# Changing a minibinder against a hemerythrin-like domain protein

The target is a Bacteroidota protein containing a hemerythrin-like domain.

Target sequence: MNRATQNLENDHVHILQLTHVMEKMAQMSQLDPVYLDEVADLIRSFADGLHHAKEEELLFPLMVEKGFSNQNGPVAVMLHEHVLGRNFVKAMTEGSRELKNGNKDAENKVREALMGYANLLQSHIGKENNILFRMADNLMSISEEHQLYELFMHLDSGSESGPSSEDYIRRVQHLVNLYLTK

Starting binder: QKILSDPEQERSFYREMKLLLDFLEKNGFKADLKDVVDLVAEFLGAFVKTPEELKRFAKPYEKLKKLKESSEEPSEEELRKIFDEIKEELEKQ

A model of the two together, with the target as the first chain:
Amino acid sequence: MNRATQNLENDHVHILQLTHVMEKMAQMSQLDPVYLDEVADLIRSFADGLHHAKEEELLFPLMVEKGFSNQNGPVAVMLHEHVLGRNFVKAMTEGSRELKNGNKDAENKVREALMGYANLLQSHIGKENNILFRMADNLMSISEEHQLYELFMHLDSGSESGPSSEDYIRRVQHLVNLYLTK
Amino acid sequence: QKILSDPEQERSFYREMKLLLDFLEKNGFKADLKDVVDLVAEFLGAFVKTPEELKRFAKPYEKLKKLKESSEEPSEEELRKIFDEIKEELEKQ
Repeated sequence: MNRATQNLENDHVHILQLTHVMEKMAQMSQLDPVYLDEVADLIRSFADGLHHAKEEELLFPLMVEKGFSNQNGPVAVMLHEHVLGRNFVKAMTEGSRELKNGNKDAENKVREALMGYANLLQSHIGKENNILFRMADNLMSISEEHQLYELFMHLDSGSESGPSSEDYIRRVQHLVNLYLTK
Repeated sequence: QKILSDPEQERSFYREMKLLLDFLEKNGFKADLKDVVDLVAEFLGAFVKTPEELKRFAKPYEKLKKLKESSEEPSEEELRKIFDEIKEELEKQ
């Protein structure tokens, strides 16, 4: 078992739950801008700021060192999908602001961004878990796996004053309890 | 519009596609076949930049798009045939 890719797959469990919250929010008759902003912040800070940062700054550079390209191929596809995800979050954030300012036309924009992100990430995670991470497992030495895992655990513990992975997961679970357990 | 393909990008595409297809076949398509179809189709569609390359791979690309849109699960045999078509085009370079 590769502990480095397993660490990333564990993040995916919580990100998938967040995408299910987003799907539920998109279906509700009223969009709550407080929880919409919380979802957007969790995507920016947890899914992108911690999780995709581990991939983009550590895992994917290792794969490139082993012969993959970051401009063409499977790694490049994943990087592009991270950019598409960021675009959905930007649209969601802009739409939330427009709703707060009384522009009701923004509701469809927000609902489309919620569903677009959820659909993108669910497909993205499937490809990573089942294909890309298995390719990565075959490339890593035991030493590289240990080093990468230790770096991931360091990032997961957060800075002295910043949130840890566990802090983000508690916020995700709060949304899950609000939207998915009823 | 004259967008010129970098020859290194073309070689990278061929190398990466061969790497991916060889990995998938070597592992006996143990991954979810829907994810296989998704990744290969997105690789072909997103990063092939020259009109000539698009024409060369159009046949297997259209087959993958149909599998993506189908409610039926793709078969391993279908995928091997599509992979053979892609590999044949890669070898023509």

All structures and outcomes here are computed predictions, with no experimental confirmation.

## Glu16Lys + Glu42Ala

Q: What happens when the binder's Glu16, in helix 1, becomes lysine and Glu42, in helix 2, becomes alanine?

A: The calculation strongly disfavors the pair. Glu16 originally lies against the target's Phe68, Ser69, Gly73 and Pro74 and hydrogen-bonds to the Ser69 backbone, while Glu42 only grazes the target. That makes Lys16 the likelier culprit, but the variant yields no reliable complex to inspect.

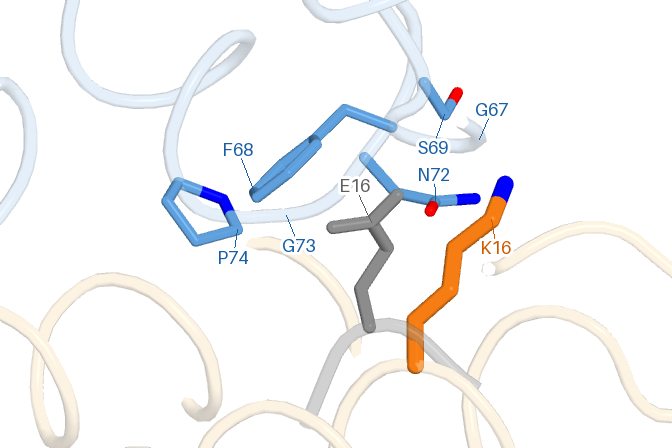
Glu16Lys near the target's Phe68, Ser69 and Pro74, with the old side chain gray, the new one orange and target residues blue. The close-ups each come from a single predicted structure, whose polar contacts are dashed; the text goes by what most predictions agree on, which may be fewer bonds.

## Phe23Gln + Leu24Met

Q: How do these neighboring changes in helix 1 fare?

A: They are predicted to impair binding severely. Phe23 rests against the target's Arg134 and Met135; glutamine keeps Met135 and hydrogen-bonds to Asn138, but loses Arg134. Met24 touches the target's Ile131, as leucine does. The new bond may be poor compensation for a broad aromatic surface.

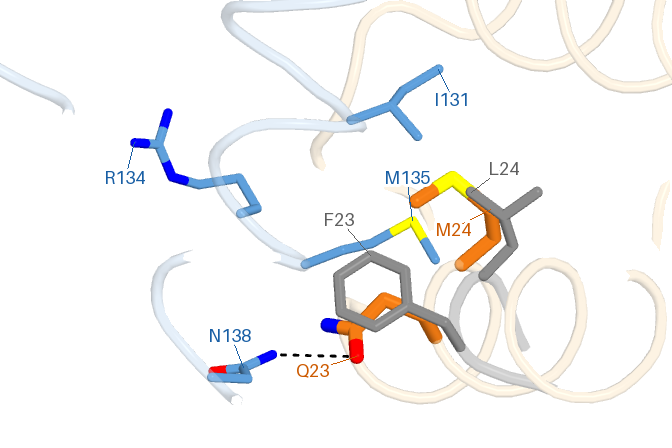
Phe23Gln + Leu24Met beside the target's Ile131, Arg134, Met135 and Asn138.

## Gln9Tyr + Asp38Ser

Q: What about one change in each helix?

A: This variant is favored by the calculation and becomes the baseline. Gln9 hardly reaches the target, whereas Tyr9 settles against its Asn72 and forms a backbone hydrogen bond with it. Asp38 hydrogen-bonds to the target's Ser123; Ser38 bonds to Lys127 instead. Either change could supply the gain.

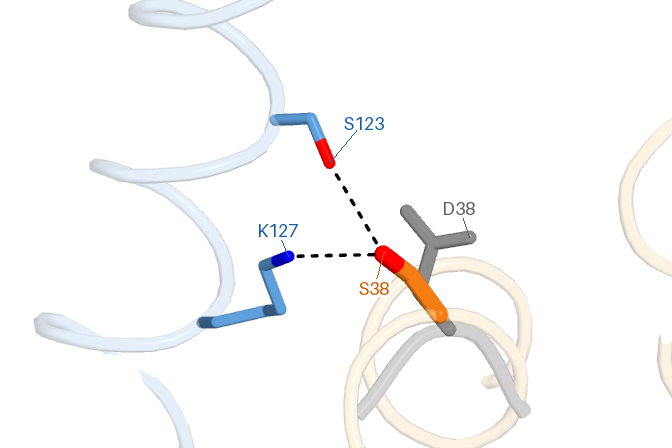
Asp38Ser with the target's Ser123 and Lys127.

## Phe23Asn + Phe43Leu

Q: Can smaller side chains replace these phenylalanines?

A: The pair is predicted to impair binding greatly. Asn23 retains the target's Met135 but not Arg134. In helix 2, Phe43 covers the target's Asn72, Gly73 and Pro74, and leucine trades Asn72 for Val77. The binder's Ser38 also loses its hydrogen bond.

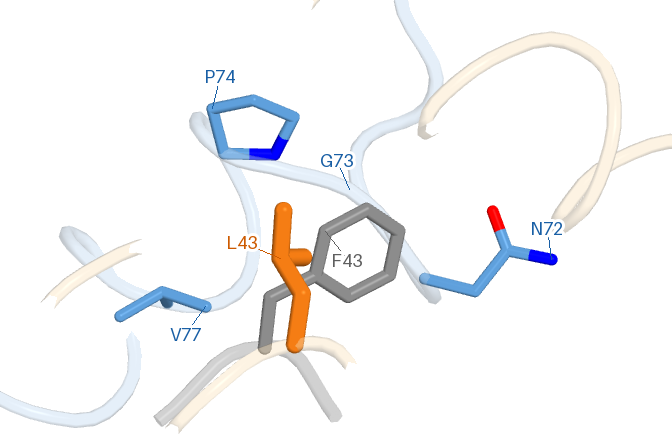
Phe43Leu beside the target's Asn72, Gly73, Pro74 and Val77.

## Glu16Arg + Ala31Val

Q: How does arginine at 16 do alongside valine in the loop between helices 1 and 2?

A: The calculation disfavors them heavily. Arg16 hydrogen-bonds to the target backbone at Gly67 and Phe68, giving up the Ser69 bond and Gly73 contact. Val31 keeps the target's Asn130 but loses Ile131, and the binder's Tyr9 loses its backbone bond. The larger side chains may shift the fit.

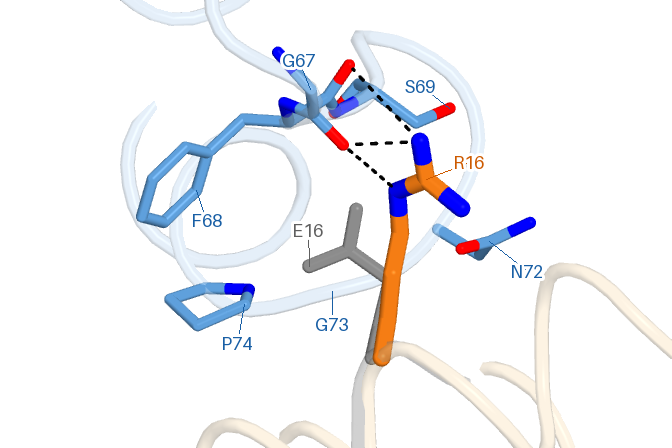
Glu16Arg beside the target's Gly67, Phe68 and Ser69.

## Phe23Thr + Asp35Trp

Q: What if position 23 shrinks while position 35, in helix 2, grows?

A: Predicted binding is far worse, with no dependable placement of the binder. In the baseline, Asp35 sits against the target's Gly126 and Lys127 and hydrogen-bonds to Asn130. Tryptophan may crowd that polar spot, and threonine offers much less surface than Phe23.

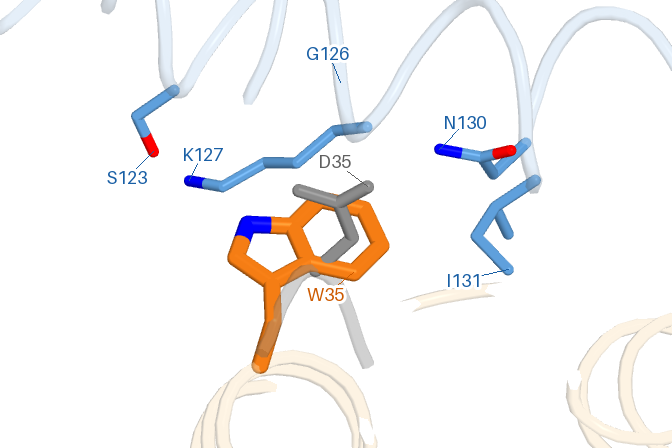
Asp35Trp near the target's Gly126, Lys127 and Asn130.

## Leu39Ile + Phe43Tyr

Q: What do conservative changes in helix 2 do?

A: They are strongly disfavored. Leu39 normally nestles among the target's Pro74, Val77, Lys127 and Ile131. Isoleucine's branching or Tyr43's added hydroxyl might fit badly, but the predicted complex is too uncertain to tell.

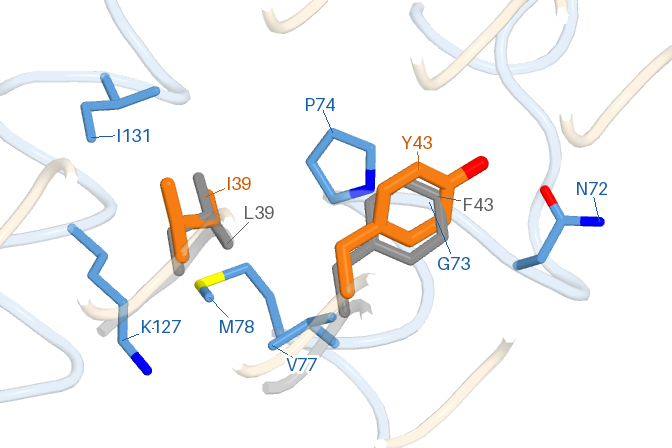
Leu39Ile + Phe43Tyr near the target's Gly73, Pro74, Val77 and Ile131.

## Tyr9Arg + Phe23Arg

Q: Can arginines stand in for these helix 1 rings?

A: The calculation goes sharply against them. Arg9 only brushes the target's Asn72. Arg23 keeps the target's Met135 but loses Arg134, whose like charge may repel it. The binder's Glu16 also loses its backbone bond to the target's Ser69.

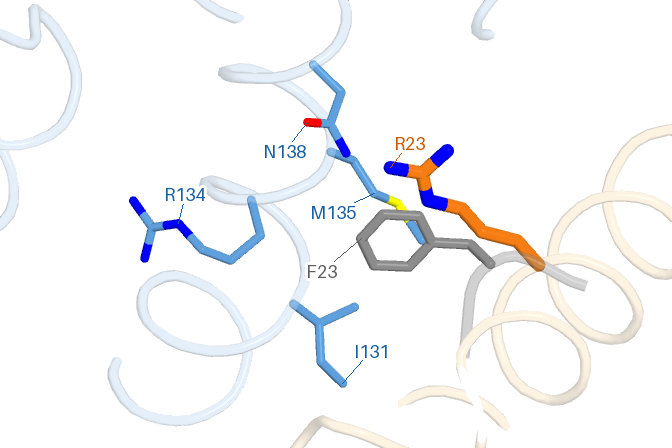
Phe23Arg beside the target's Arg134 and Met135.

## Leu39Tyr + Phe43Ala

Q: What if helix 2 gains a ring at 39 and loses one at 43?

A: Predicted binding is about the same, and the baseline stays. Tyr39 keeps leucine's contacts, reaches the target's Met78 and hydrogen-bonds to the Pro74 backbone, while Ala43 nearly leaves the interface. A gain at one position may offset a loss at the other.

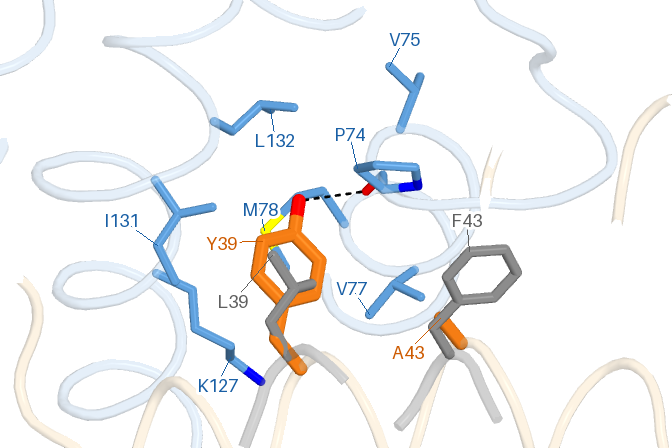
Leu39Tyr + Phe43Ala near the target's Pro74, Val77, Met78 and Ile131.

## Phe23Ile + Phe43Leu

Q: How do aliphatic side chains do at both phenylalanine positions?

A: They are predicted to impair binding substantially. Ile23 still touches the target's Arg134 and Met135, while Leu43 loses Asn72. The binder's Tyr9 and Asp35 lose their hydrogen bonds, suggesting that shape matters as well as hydrophobicity.

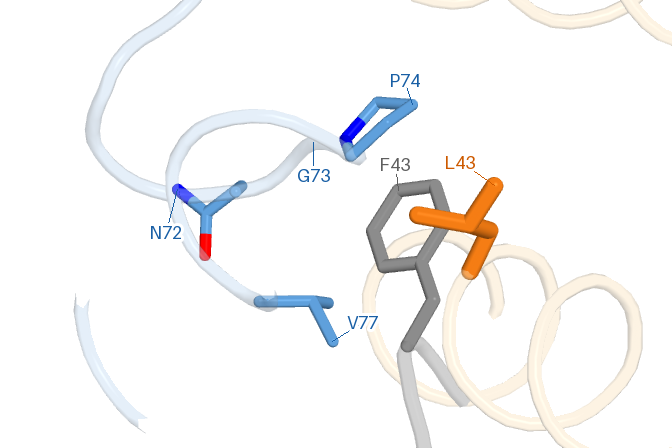
Phe43Leu with the target's Asn72, Gly73 and Pro74.

## Glu16Gln

Q: What does swapping this acid for its amide do?

A: It is predicted to improve binding and joins the baseline. Gln16 preserves glutamate's contacts and adds a hydrogen bond to the target's Gly67 backbone, while the binder's Ser12 gains one to the target's Asn72. An amide can both donate and accept hydrogen bonds, which probably suits this loop. Arg16 also reaches Gly67, but without keeping the Ser69 bond.

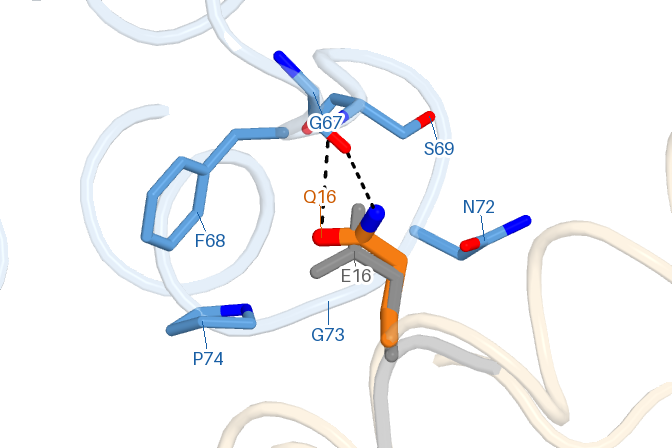
Glu16Gln beside the target's Gly67, Phe68, Ser69 and Gly73.

## Leu39His + Phe47Leu

Q: How does this helix 2 pair compare with the baseline?

A: It is heavily disfavored. His39 hydrogen-bonds to the target's Asn130 but leaves Pro74 and Val77. Phe47 spans the target's Gln71, Asn72, Ala76 and Val77, whereas leucine touches Gly73 and Val77. A new salt bridge from the binder's Glu42 to the target's Lys127 apparently cannot repay the lost packing.

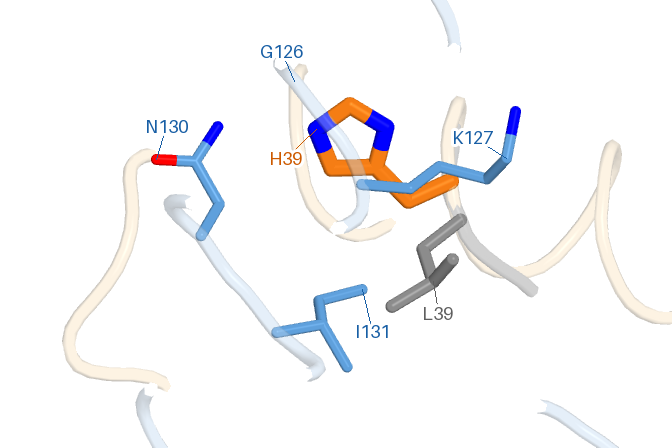
Leu39His near the target's Lys127, Asn130 and Ile131, with the old binder overlaid on the new pose.

## Asp35Phe + Leu39Pro

Q: What follows from putting phenylalanine and proline into helix 2?

A: A large loss in predicted binding. Phe35 touches the target's Asn130 but cannot make aspartate's hydrogen bond, and Pro39 loses the target's Pro74 and Val77. Proline also lacks a backbone NH and may distort the helix.

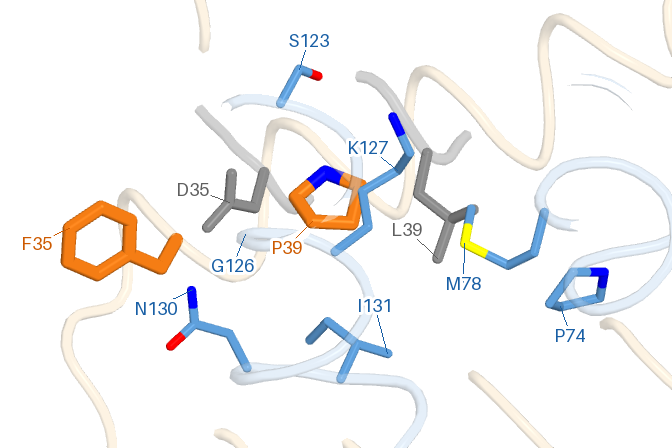
Asp35Phe + Leu39Pro near the target's Pro74, Lys127, Asn130 and Ile131.

## Leu19Met + Glu42Asp

Q: What about methionine in helix 1 with a shorter acid in helix 2?

A: The calculation is essentially indifferent, so neither is kept. Met19 retains leucine's contact with the target's Phe68 and adds Met135. Asp42 trades contact with the target's Val77 for a salt bridge to Lys127, but remains near the like-charged Glu81.

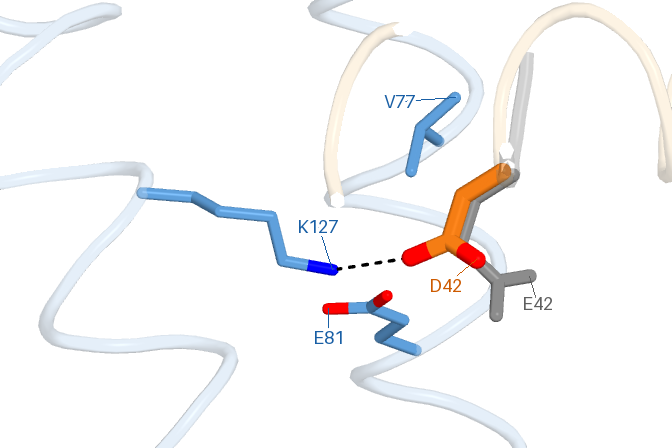
Glu42Asp among the target's Val77, Glu81 and Lys127.

## Leu39Phe + Glu42Asp

Q: How does Asp42 fare with phenylalanine at 39?

A: Predicted binding hardly moves. Phe39 keeps leucine's contacts and extends to the target's Met78 and Leu132. Asp42 again pairs with the target's Lys127, but the binder's Asp35 and Ser38 lose their hold on that lysine, possibly cancelling any gain.

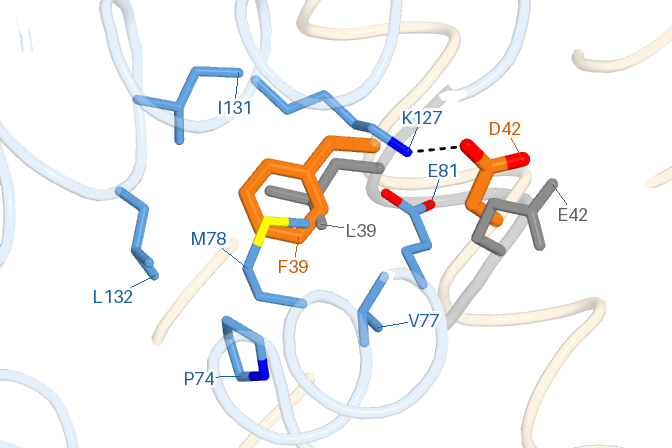
Leu39Phe + Glu42Asp near the target's Met78, Glu81, Lys127 and Leu132.

## Gln1Ser

Q: Does the binder's first residue matter?

A: This change makes no appreciable difference to the calculation and is not kept. Neither side chain has a lasting contact with the target.

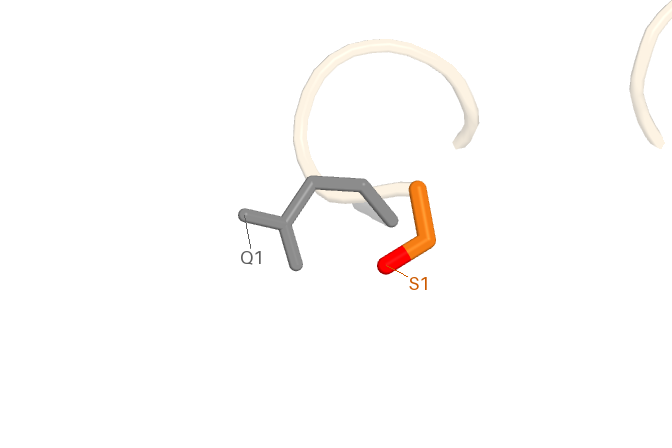
Gln1Ser, with no target residue close enough to draw.

## Gln1Ser + Leu19Met

Q: What does Met19 do in combination with Ser1?

A: The variant is predicted to bind about as well as the baseline. Ser1 still makes no steady contact, so Met19's added reach to the target's Met135 appears to bring little.

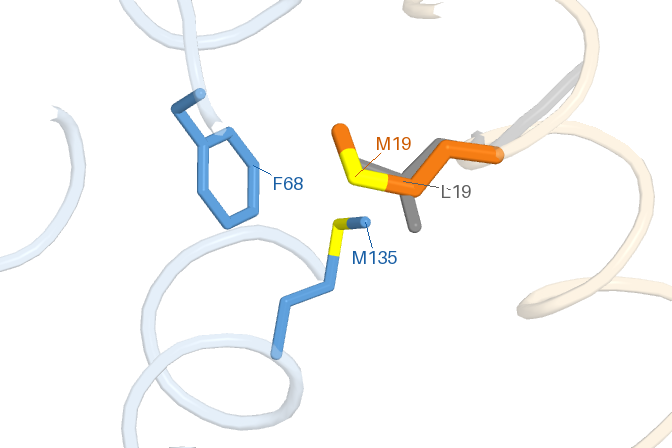
Leu19Met with the target's Phe68 and Met135.

## Gln1Ser + Leu39Phe

Q: What does Phe39 do in combination with Ser1?

A: This pair is neither favored nor disfavored. Phe39 again reaches the target's Met78 and Leu132, while the binder's Glu42 loses contact with the target's Val77. The site seems to accommodate the ring without rewarding it.

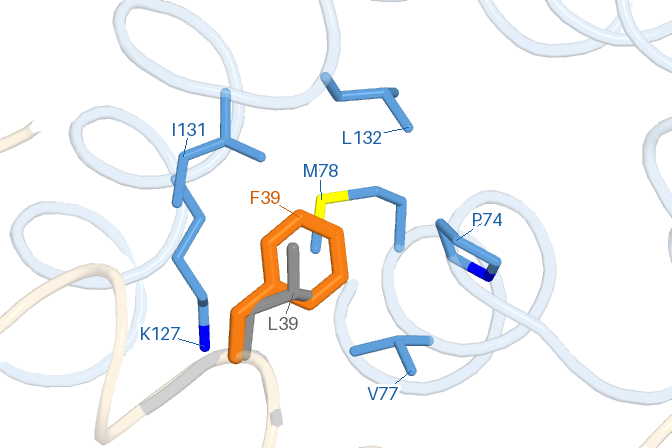
Leu39Phe among the target's Pro74, Val77, Met78, Ile131 and Leu132.

## The resulting design

The best design carries Gln9Tyr + Glu16Gln + Asp38Ser. It is predicted to bind better than the start, with a confidently modelled interface.

Final binder: QKILSDPEYERSFYRQMKLLLDFLEKNGFKADLKDVVSLVAEFLGAFVKTPEELKRFAKPYEKLKKLKESSEEPSEEELRKIFDEIKEELEKQ

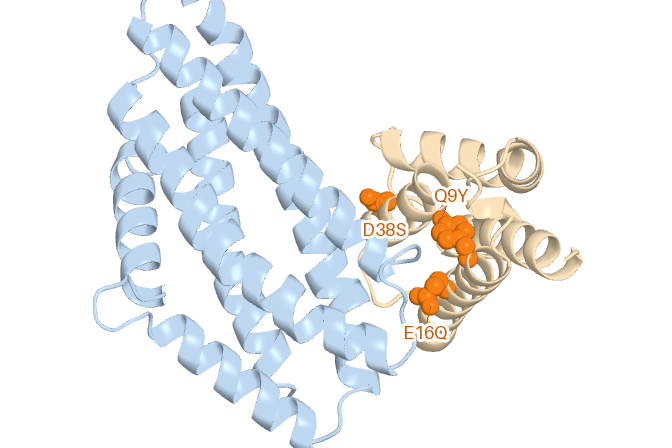
The final complex, with the target pale blue, the binder pale orange and changed side chains as orange spheres.

## What this target wants

Along the target's loop from Gly67 to Gly73, the predictions favor neutral hydrogen-bonding side chains, especially glutamine at binder position 16, the only gain traced to a single change. Tyr9 on that loop and Ser38 by the target's Lys127 are favored as a pair.

Hydrophobic side chains carry much of the remaining interface. The predictions favor keeping Phe23 against the target's Arg134 and Met135, since every variant replacing it fares far worse, though always with a second change. Leu19, Leu20 and Leu24 supply neighboring contacts. Position 39 takes leucine or phenylalanine against the target's Pro74, Val77 and Ile131. Phe43 and Phe47 cover the region around the target's Asn72, although Ala43 is tolerated alongside Tyr39. Small Ala31 and polar Asp35 sit by the target's Asn130.

The changes to avoid, each seen only in disfavored pairs, include positive charge at 16, bulky aromatics at 35, isoleucine, histidine or proline at 39, leucine or tyrosine at 43, and leucine at 47. Extra contacts alone do not ensure better predicted binding.